Mutations in a minibinder against a phage tail collar domain-containing protein

The target, a bacterial phage tail collar domain-containing protein or one domain of it: MEMYLGQVLLFAGNFTPVNWAICEGQILQISQNQSLFAILGTRFGGDGRETFGLPKIASHDGINYIICVNGIFPSRN

The starting binder, 85 residues long: GITINKDYFSFEFKSKKGNKFKAIVPLNTKEPQVMIAPLPGEPIYYSEDDGNEIIATFADEISNEEAKKYVKKAIELFEEIKKNQ

Backbone model:
């Protein structure tokens, strides 16, 4: 399965897949996530100079929303 | 229909709101690891110049209760397929 950077999907499993993060509002460093920052900006937090944030999406009972943090950069636009 | 091979199985479904999804489940794990992705499978992207937002529309397109039903179906299929292997 191809993984597109910034793609969100629903995941029910006992570990977070490699290259994905749970959407818990984490703050990430721009220097290590430049392409993801180009997609997300500071919509979900961070200072936009050194940091930015991931979405915070409520989930329940072992079902989580996960976002691709390493993947193919979307080419539309 | 269910798509099956050695590595995974998948099935498509439509939510009550009419949005299309795909469940994808690897077969080479001890426990089921269920992924549900919206079709056509593309997230909404934004440009800072346009002021658009990435909308977490996935949560609005299917309820947690409905998603649980398809996760349960996926787990049952995983167990049935593994039993026949």
């Amino acid at each position: 399965m191809e993984m597109y950077l910034g793609q969100v999907l629903l995941f029910a499993g006992n570990f977070t897949p490699v290259n994905w993060a749970i959407c818990e509002g984490q703050i990430l460093q721009i220097s290590q996530n430049q392409s993801l920052f180009a997609i997300l900006g500071t919509r979900f937090g961070g200072d936009g100079r050194e940091t930015f944030g991931l979405p915070k999406i409520a989930s329940h009972d072992g079902i989580n929303y996960i976002i691709c943090v390493n993947g193919i950069f979307p080419s539309r636009n | 229909g269910i798509t099956i091979n050695k590595d995974y199985f998948s099935f498509e479904f439509k939510s009550k709101k009419g949005n299309k999804f795909k469940a994808i489940v690897p077969l080479n794990t001890k426990e089921p690891q269920v992924m549900i992705a919206p079709l056509p499978g593309e997230p909404i992207y934004y440009s800072e110049d346009d002021g658009n937002e990435i909308i977490a529309t996935f949560a609005d397109e299917i309820s947690n209760e409905e998603a649980k039903k398809y996760v349960k179906k996926a787990i049952e299929l995983f167990e049935e397929i593994k039993k026949n292997q």

In the starting model, binder Val34 and Ile36 pair through backbone hydrogen bonds with Ala12 and Leu10 on a largely nonpolar target strand. Two binder helices also cover this sheet, reaching target Tyr65 and the loop carrying His60 and Asp61. All structures and effects described here come from prediction, not measurement. Each variant is made from the best design so far, called the reference, and compared with it.

M35G removes a binder strand side chain that lies against target Leu9 and Phe11. When it is introduced into the reference, predicted binding is weakened. The model finds no reliable placement for the variant, perhaps because glycine both gives up nonpolar contact and loosens the pairing strand.

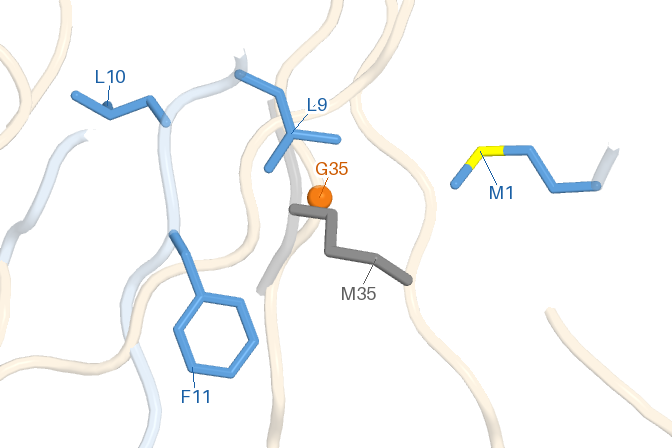
M35G overlaid on the reference pose, with the old side chain in gray, the new residue in orange, and target Met1, Leu9, Leu10 and Phe11 in blue. These views use one predicted model apiece and draw its polar contacts as dashes; the text counts only contacts that most of the models share.

A56V enlarges a residue of the binder's first helix that has no consistent target contact. Compared with the reference, it produces looser modelled binding, and the docking becomes uncertain. Contacts do not explain this, though valine generally suits a helix less well than alanine.

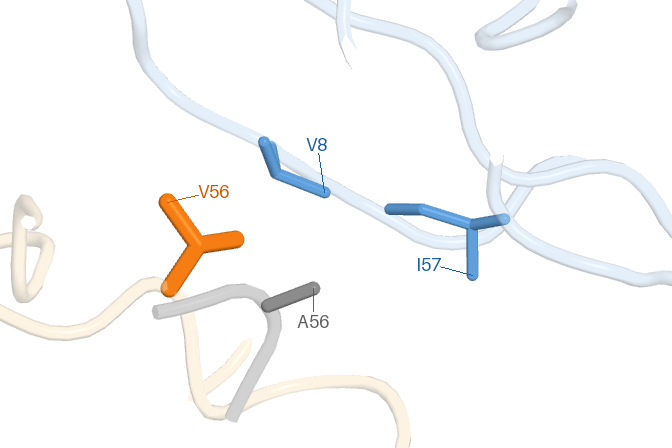
A56V overlaid on the reference pose, near target Val8 and Ile57.

Q33L+Y45R+F58N changes three binder residues. Gln33, in a loop, hydrogen-bonds to target Asn14 and rests on Phe11 and Phe15. Tyr45, in another loop, meets target Ile39, while Phe58, in the first helix, covers target Val8, Leu9, Leu10 and Tyr65. In silico, the combination should lower affinity. No dependable complex emerges, and lost hydrogen bonds or lost aromatic packing could each be responsible.

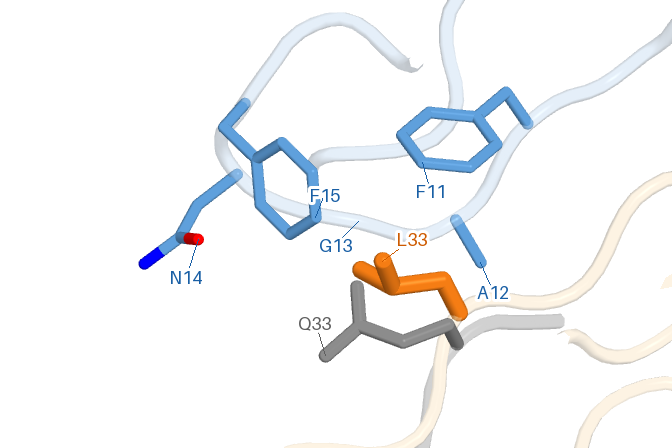
Q33L beside the target stretch from Phe11 to Phe15.

K68L replaces a lysine in the binder's second helix that forms a salt bridge with target Asp61. From what the model says, it likely has little effect on binding. Leucine lies against target Asp61 and Ile63, and binder Asn64 gains a hydrogen bond to target Tyr65, which may offset the missing charge pair. The reference keeps lysine.

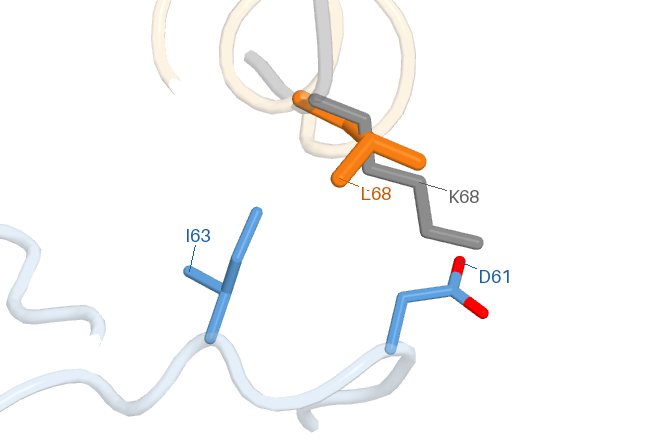
K68L with target Asp61 and Ile63.

Q33R changes only the binder glutamine that bonds to target Asn14 and touches Phe11 and Phe15. With arginine in the reference, computed binding is weakened. The variant cannot be placed with confidence, which suggests that a long, charged side chain fits this target loop less well.

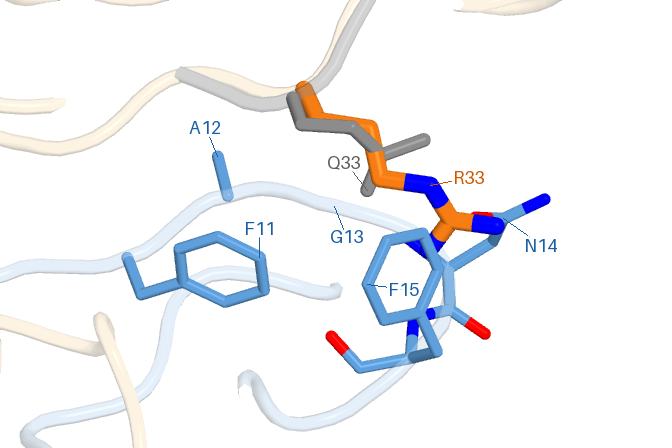
Q33R overlaid on the reference pose, near target Phe11, Asn14 and Phe15.

P32K alters a binder loop proline that only grazes target Ala12 and Gly13. Relative to the reference, it produces looser predicted binding. The bound arrangement is again uncertain, and proline's rigidity may matter for positioning the strand that follows.

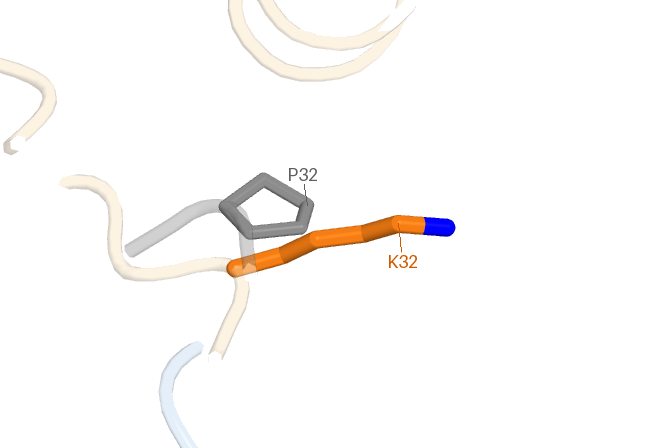
P32K, with no target residue near enough to draw.

Y46K puts a flexible, charged side chain in place of a binder loop tyrosine that leans on Leu40 in a target helix. In silico, it should raise affinity greatly. The lysine makes no lasting target contact, so the contacts leave the gain unexplained; possibly the ring was awkward to accommodate there. This variant becomes the reference.

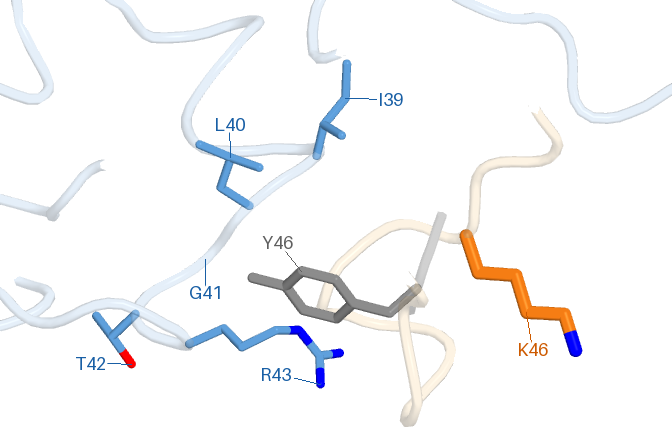
Y46K beside the target stretch from Ile39 to Arg43.

Y45G+D50N+A67I changes binder Tyr45, which touches target Ile39, and Asp50, a loop residue without a regular partner. It also enlarges Ala67 in the second helix, which brushes target Leu10, His60 and Ile63. According to the model, the set likely diminishes binding. Isoleucine presses on those three residues, neither new loop residue holds the target, and the binder shifts. Crowding by isoleucine or a slacker loop could be the cause.

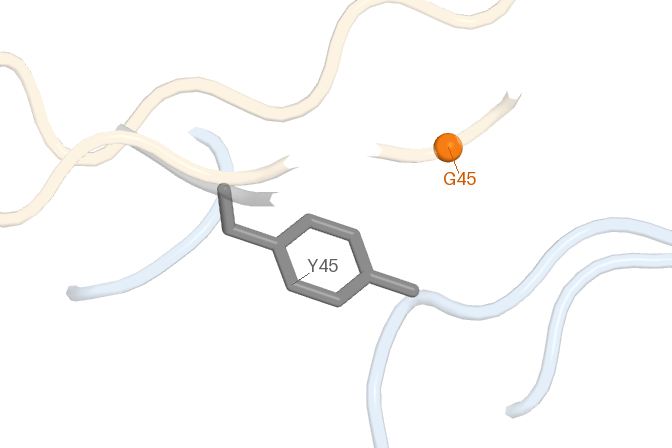
Y45G, with the earlier binder overlaid on the new pose and no target residue in range.

F58H+A59T+A67L replaces the binder ring covering target Val8 through Leu10 and Tyr65, along with two alanines: Ala59, at the edge of target Tyr65, and Ala67, near target Leu10, His60 and Ile63. When these enter the reference, predicted binding is weakened. Threonine and leucine engage those neighbors more fully, but histidine keeps no stable contact, and binder Ile36 and Val71 lose packing on target Leu10 and Ile63, respectively. The added contacts probably cannot repay a disrupted nonpolar center.

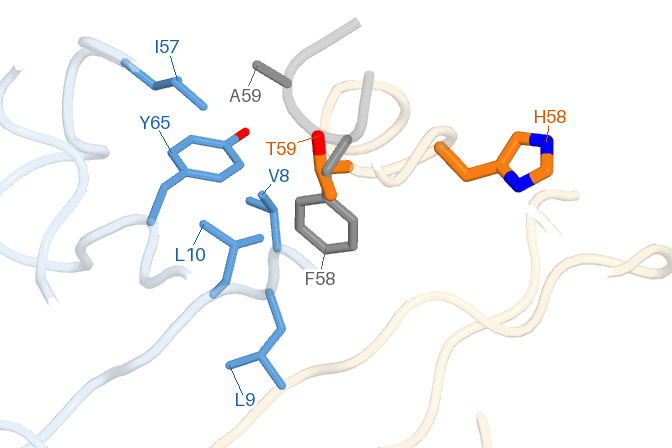
F58H and A59T with target Val8, Leu9, Leu10, Ile57 and Tyr65.

M35F+I54Y+A59R alters binder Met35, now against target Met1, Leu9 and Phe11, and two first-helix residues, Ile54 and Ala59, which skim target Arg43 and Tyr65, respectively. Compared with the reference, it produces tighter modelled binding. Phenylalanine meets target Met1, Phe11, Pro17 and Ile66, tyrosine lies on target Val8 and hydrogen-bonds to its backbone, and arginine rests along target Ile57 and Tyr65. Binder Asn52 and Ile55 also gain contacts. Broader coverage probably helps, though no single mutation can take the credit. All three are carried forward.

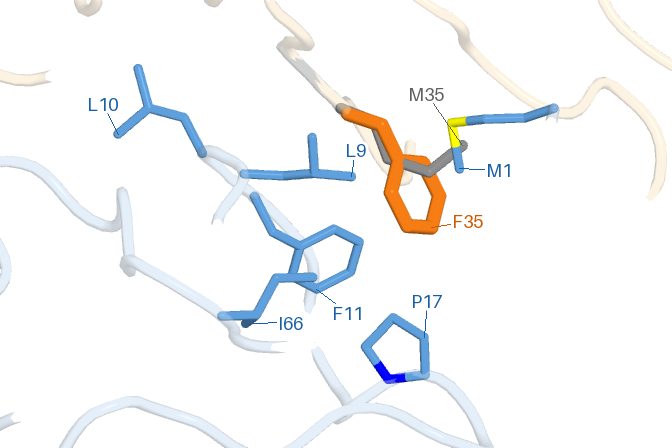
M35F among target Met1, Leu9, Phe11, Pro17 and Ile66.

Q33R+Y45I+A67L changes binder Gln33, still bonded to target Asn14, Tyr45, now on target Pro74, and Ala67, lightly touching target Leu10, His60 and Ile63. In silico, it should lower affinity sharply. Arginine stays on target Phe11 and Phe15 without the hydrogen bonds, isoleucine has no steady partner, and leucine bears on target Leu10 and His60. Several penalties may be adding up.

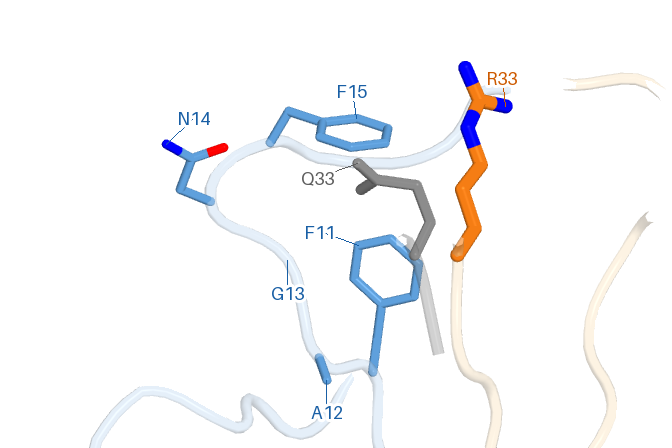
Q33R with target Phe11, Gly13, Asn14 and Phe15.

I44F places a ring at a binder loop position with no persistent target contact. The model indicates that it likely diminishes binding. The ring only just reaches target Val8, while binder Gln33 loses its bond to the backbone of target Asn14. In this pose, the ring may disturb the fit for little return.

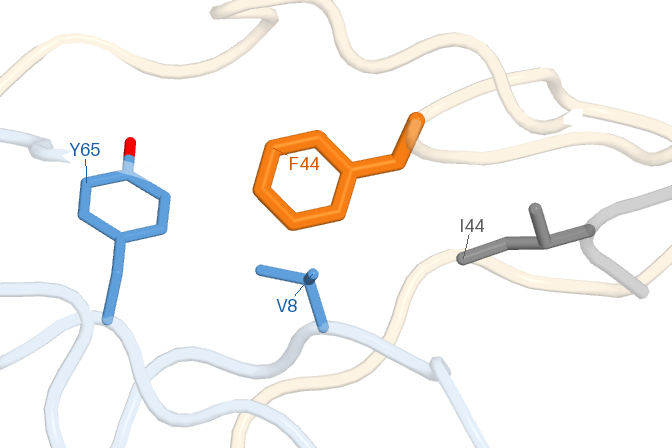
I44F near target Val8 and Tyr65, with the earlier binder overlaid on the new pose.

G51I adds a side chain in the binder's first helix, where glycine scarcely meets target Arg43 and Phe44. When it is introduced, predicted binding is improved. Isoleucine settles against target Phe44, plausibly burying aromatic surface, and the pose shifts. Binder Arg59 now bonds to the backbone of target Ala58, and binder Glu31 and Ala67 rest on target Asn14 and His60, respectively. Binder Gln33 loses its hydrogen bonds to Asn14, so they appear dispensable here. The mutation joins the reference.

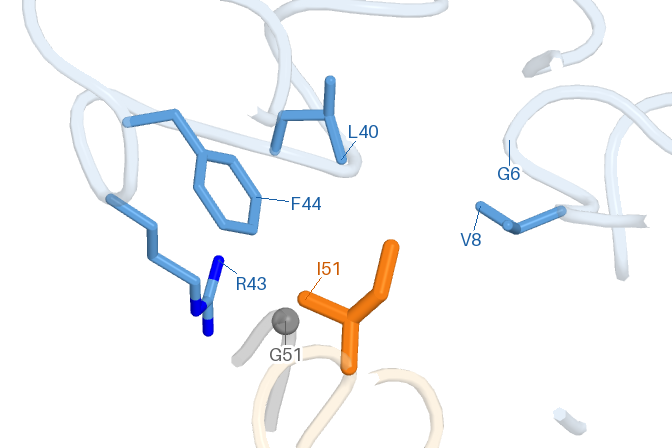
G51I with target Val8, Leu40, Arg43 and Phe44.

F35L shrinks the binder side chain spanning target Met1, Leu9, Phe11, Pro17 and Ile66. Against the reference, it produces looser computed binding. Of these residues leucine reaches only Phe11, and binder Arg59 lets go of target Ala58 and Tyr65. Together with M35G, this suggests that the patch needs reach as well as nonpolar character.

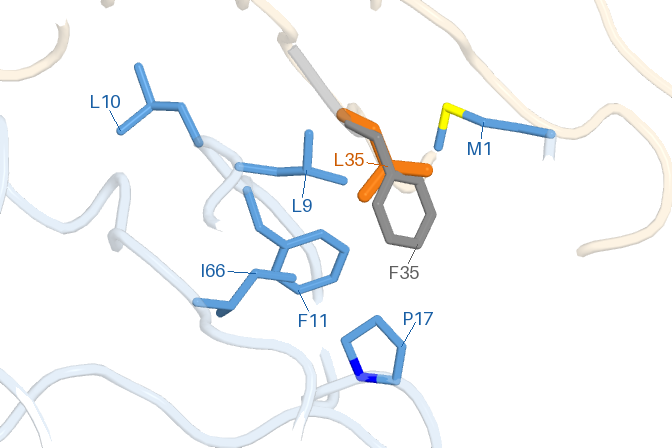
F35L among target Met1, Leu9, Phe11, Pro17 and Ile66.

E48L removes a binder loop charge in marginal contact with target Arg76. In silico, it should not appreciably alter affinity. Leucine touches target Ile39 and its backbone bonds to target Arg43, but these peripheral contacts seem to add little. Glutamate stays.

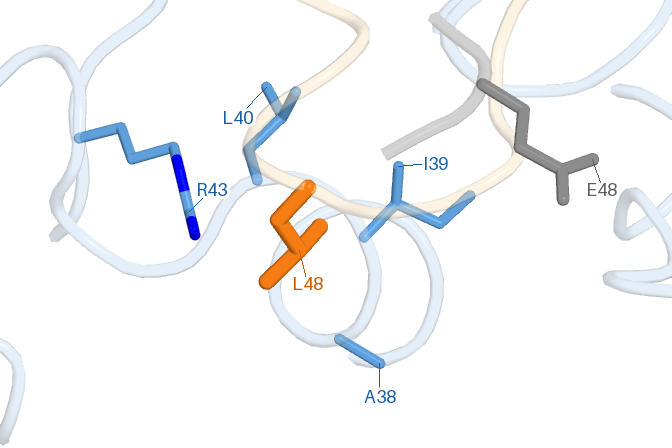
E48L near target Ile39 and Arg43, with the earlier binder overlaid on the new pose.

I44F is now made in the reference containing Ile51, where binder Ile44 still lacks a regular target partner. From what the model says, it likely leaves binding about the same. This time the ring lies on target Pro74 and Ser75, and binder Glu48 engages target Arg43 while binder Asn52 leaves target Phe44. Gains and losses may cancel in the shifted pose, and the mutation is not kept.

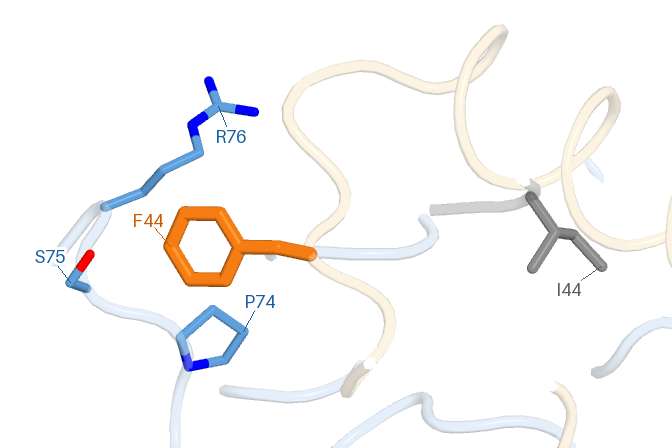
I44F near target Pro74, Ser75 and Arg76, with the earlier binder overlaid on the new pose.

A67I alone enlarges the binder alanine that now sits against target His60. When it is introduced into the reference, predicted binding is greatly weakened. Isoleucine contacts target Leu10, His60 and Ile63, but binder Glu31 leaves target Asn14 and binder Arg59 loses its bond to target Ala58. The bulk probably wedges the surfaces apart, consistent with the decline in every variant carrying leucine or isoleucine here.

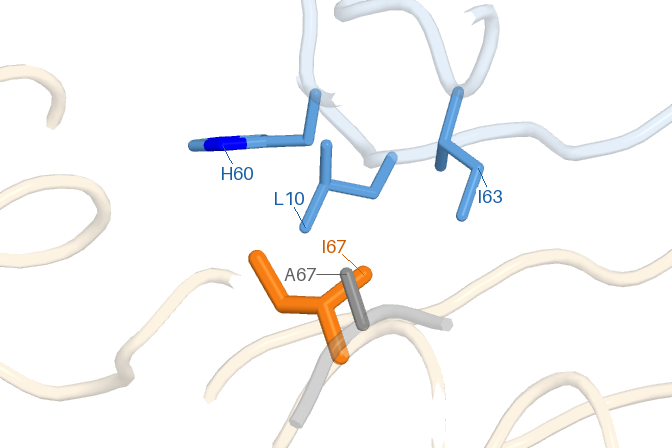
A67I with target Leu10, His60 and Ile63.

The best design carries M35F+Y46K+G51I+I54Y+A59R, has a confidently modelled interface, and is predicted to bind far better than the start: GITINKDYFSFEFKSKKGNKFKAIVPLNTKEPQVFIAPLPGEPIYKSEDDINEYIATFRDEISNEEAKKYVKKAIELFEEIKKNQ

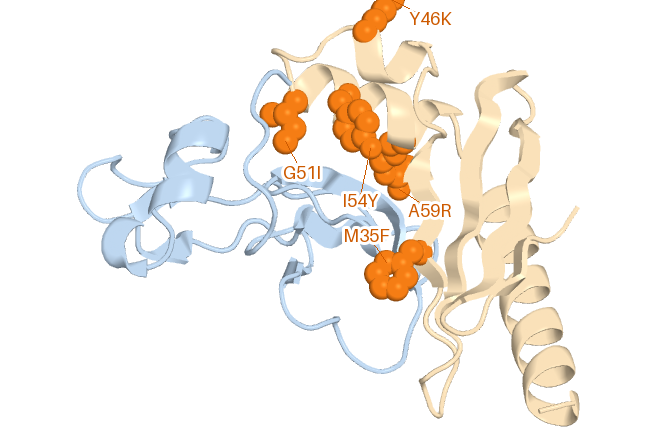
The whole final complex, with the target in pale blue, the binder in pale orange, and side chains that differ from the start as orange spheres.

The predictions favor a binder that pairs its backbone at positions 34 and 36 with target Ala12 and Leu10 and covers the surrounding nonpolar surface. That calls for a large hydrophobic side chain at binder position 35, where phenylalanine outperforms leucine, and a nonpolar one at 51 against target Phe44. Binder Phe58 over the sheet, Tyr54 bonding to target Val8, and Arg59 along target Ile57 and Tyr65 also appear suitable, though these positions were changed only in combinations. At binder position 46, lysine is strongly preferred to tyrosine despite making no steady contact.

The predictions also favor keeping binder Pro32, Gln33 and Ala56, and especially the small Ala67 facing target His60. They argue against bulk at position 67 or a trimmed side chain at 35, and show no benefit from extra hydrophobic contact at binder positions 44, 48 or 68.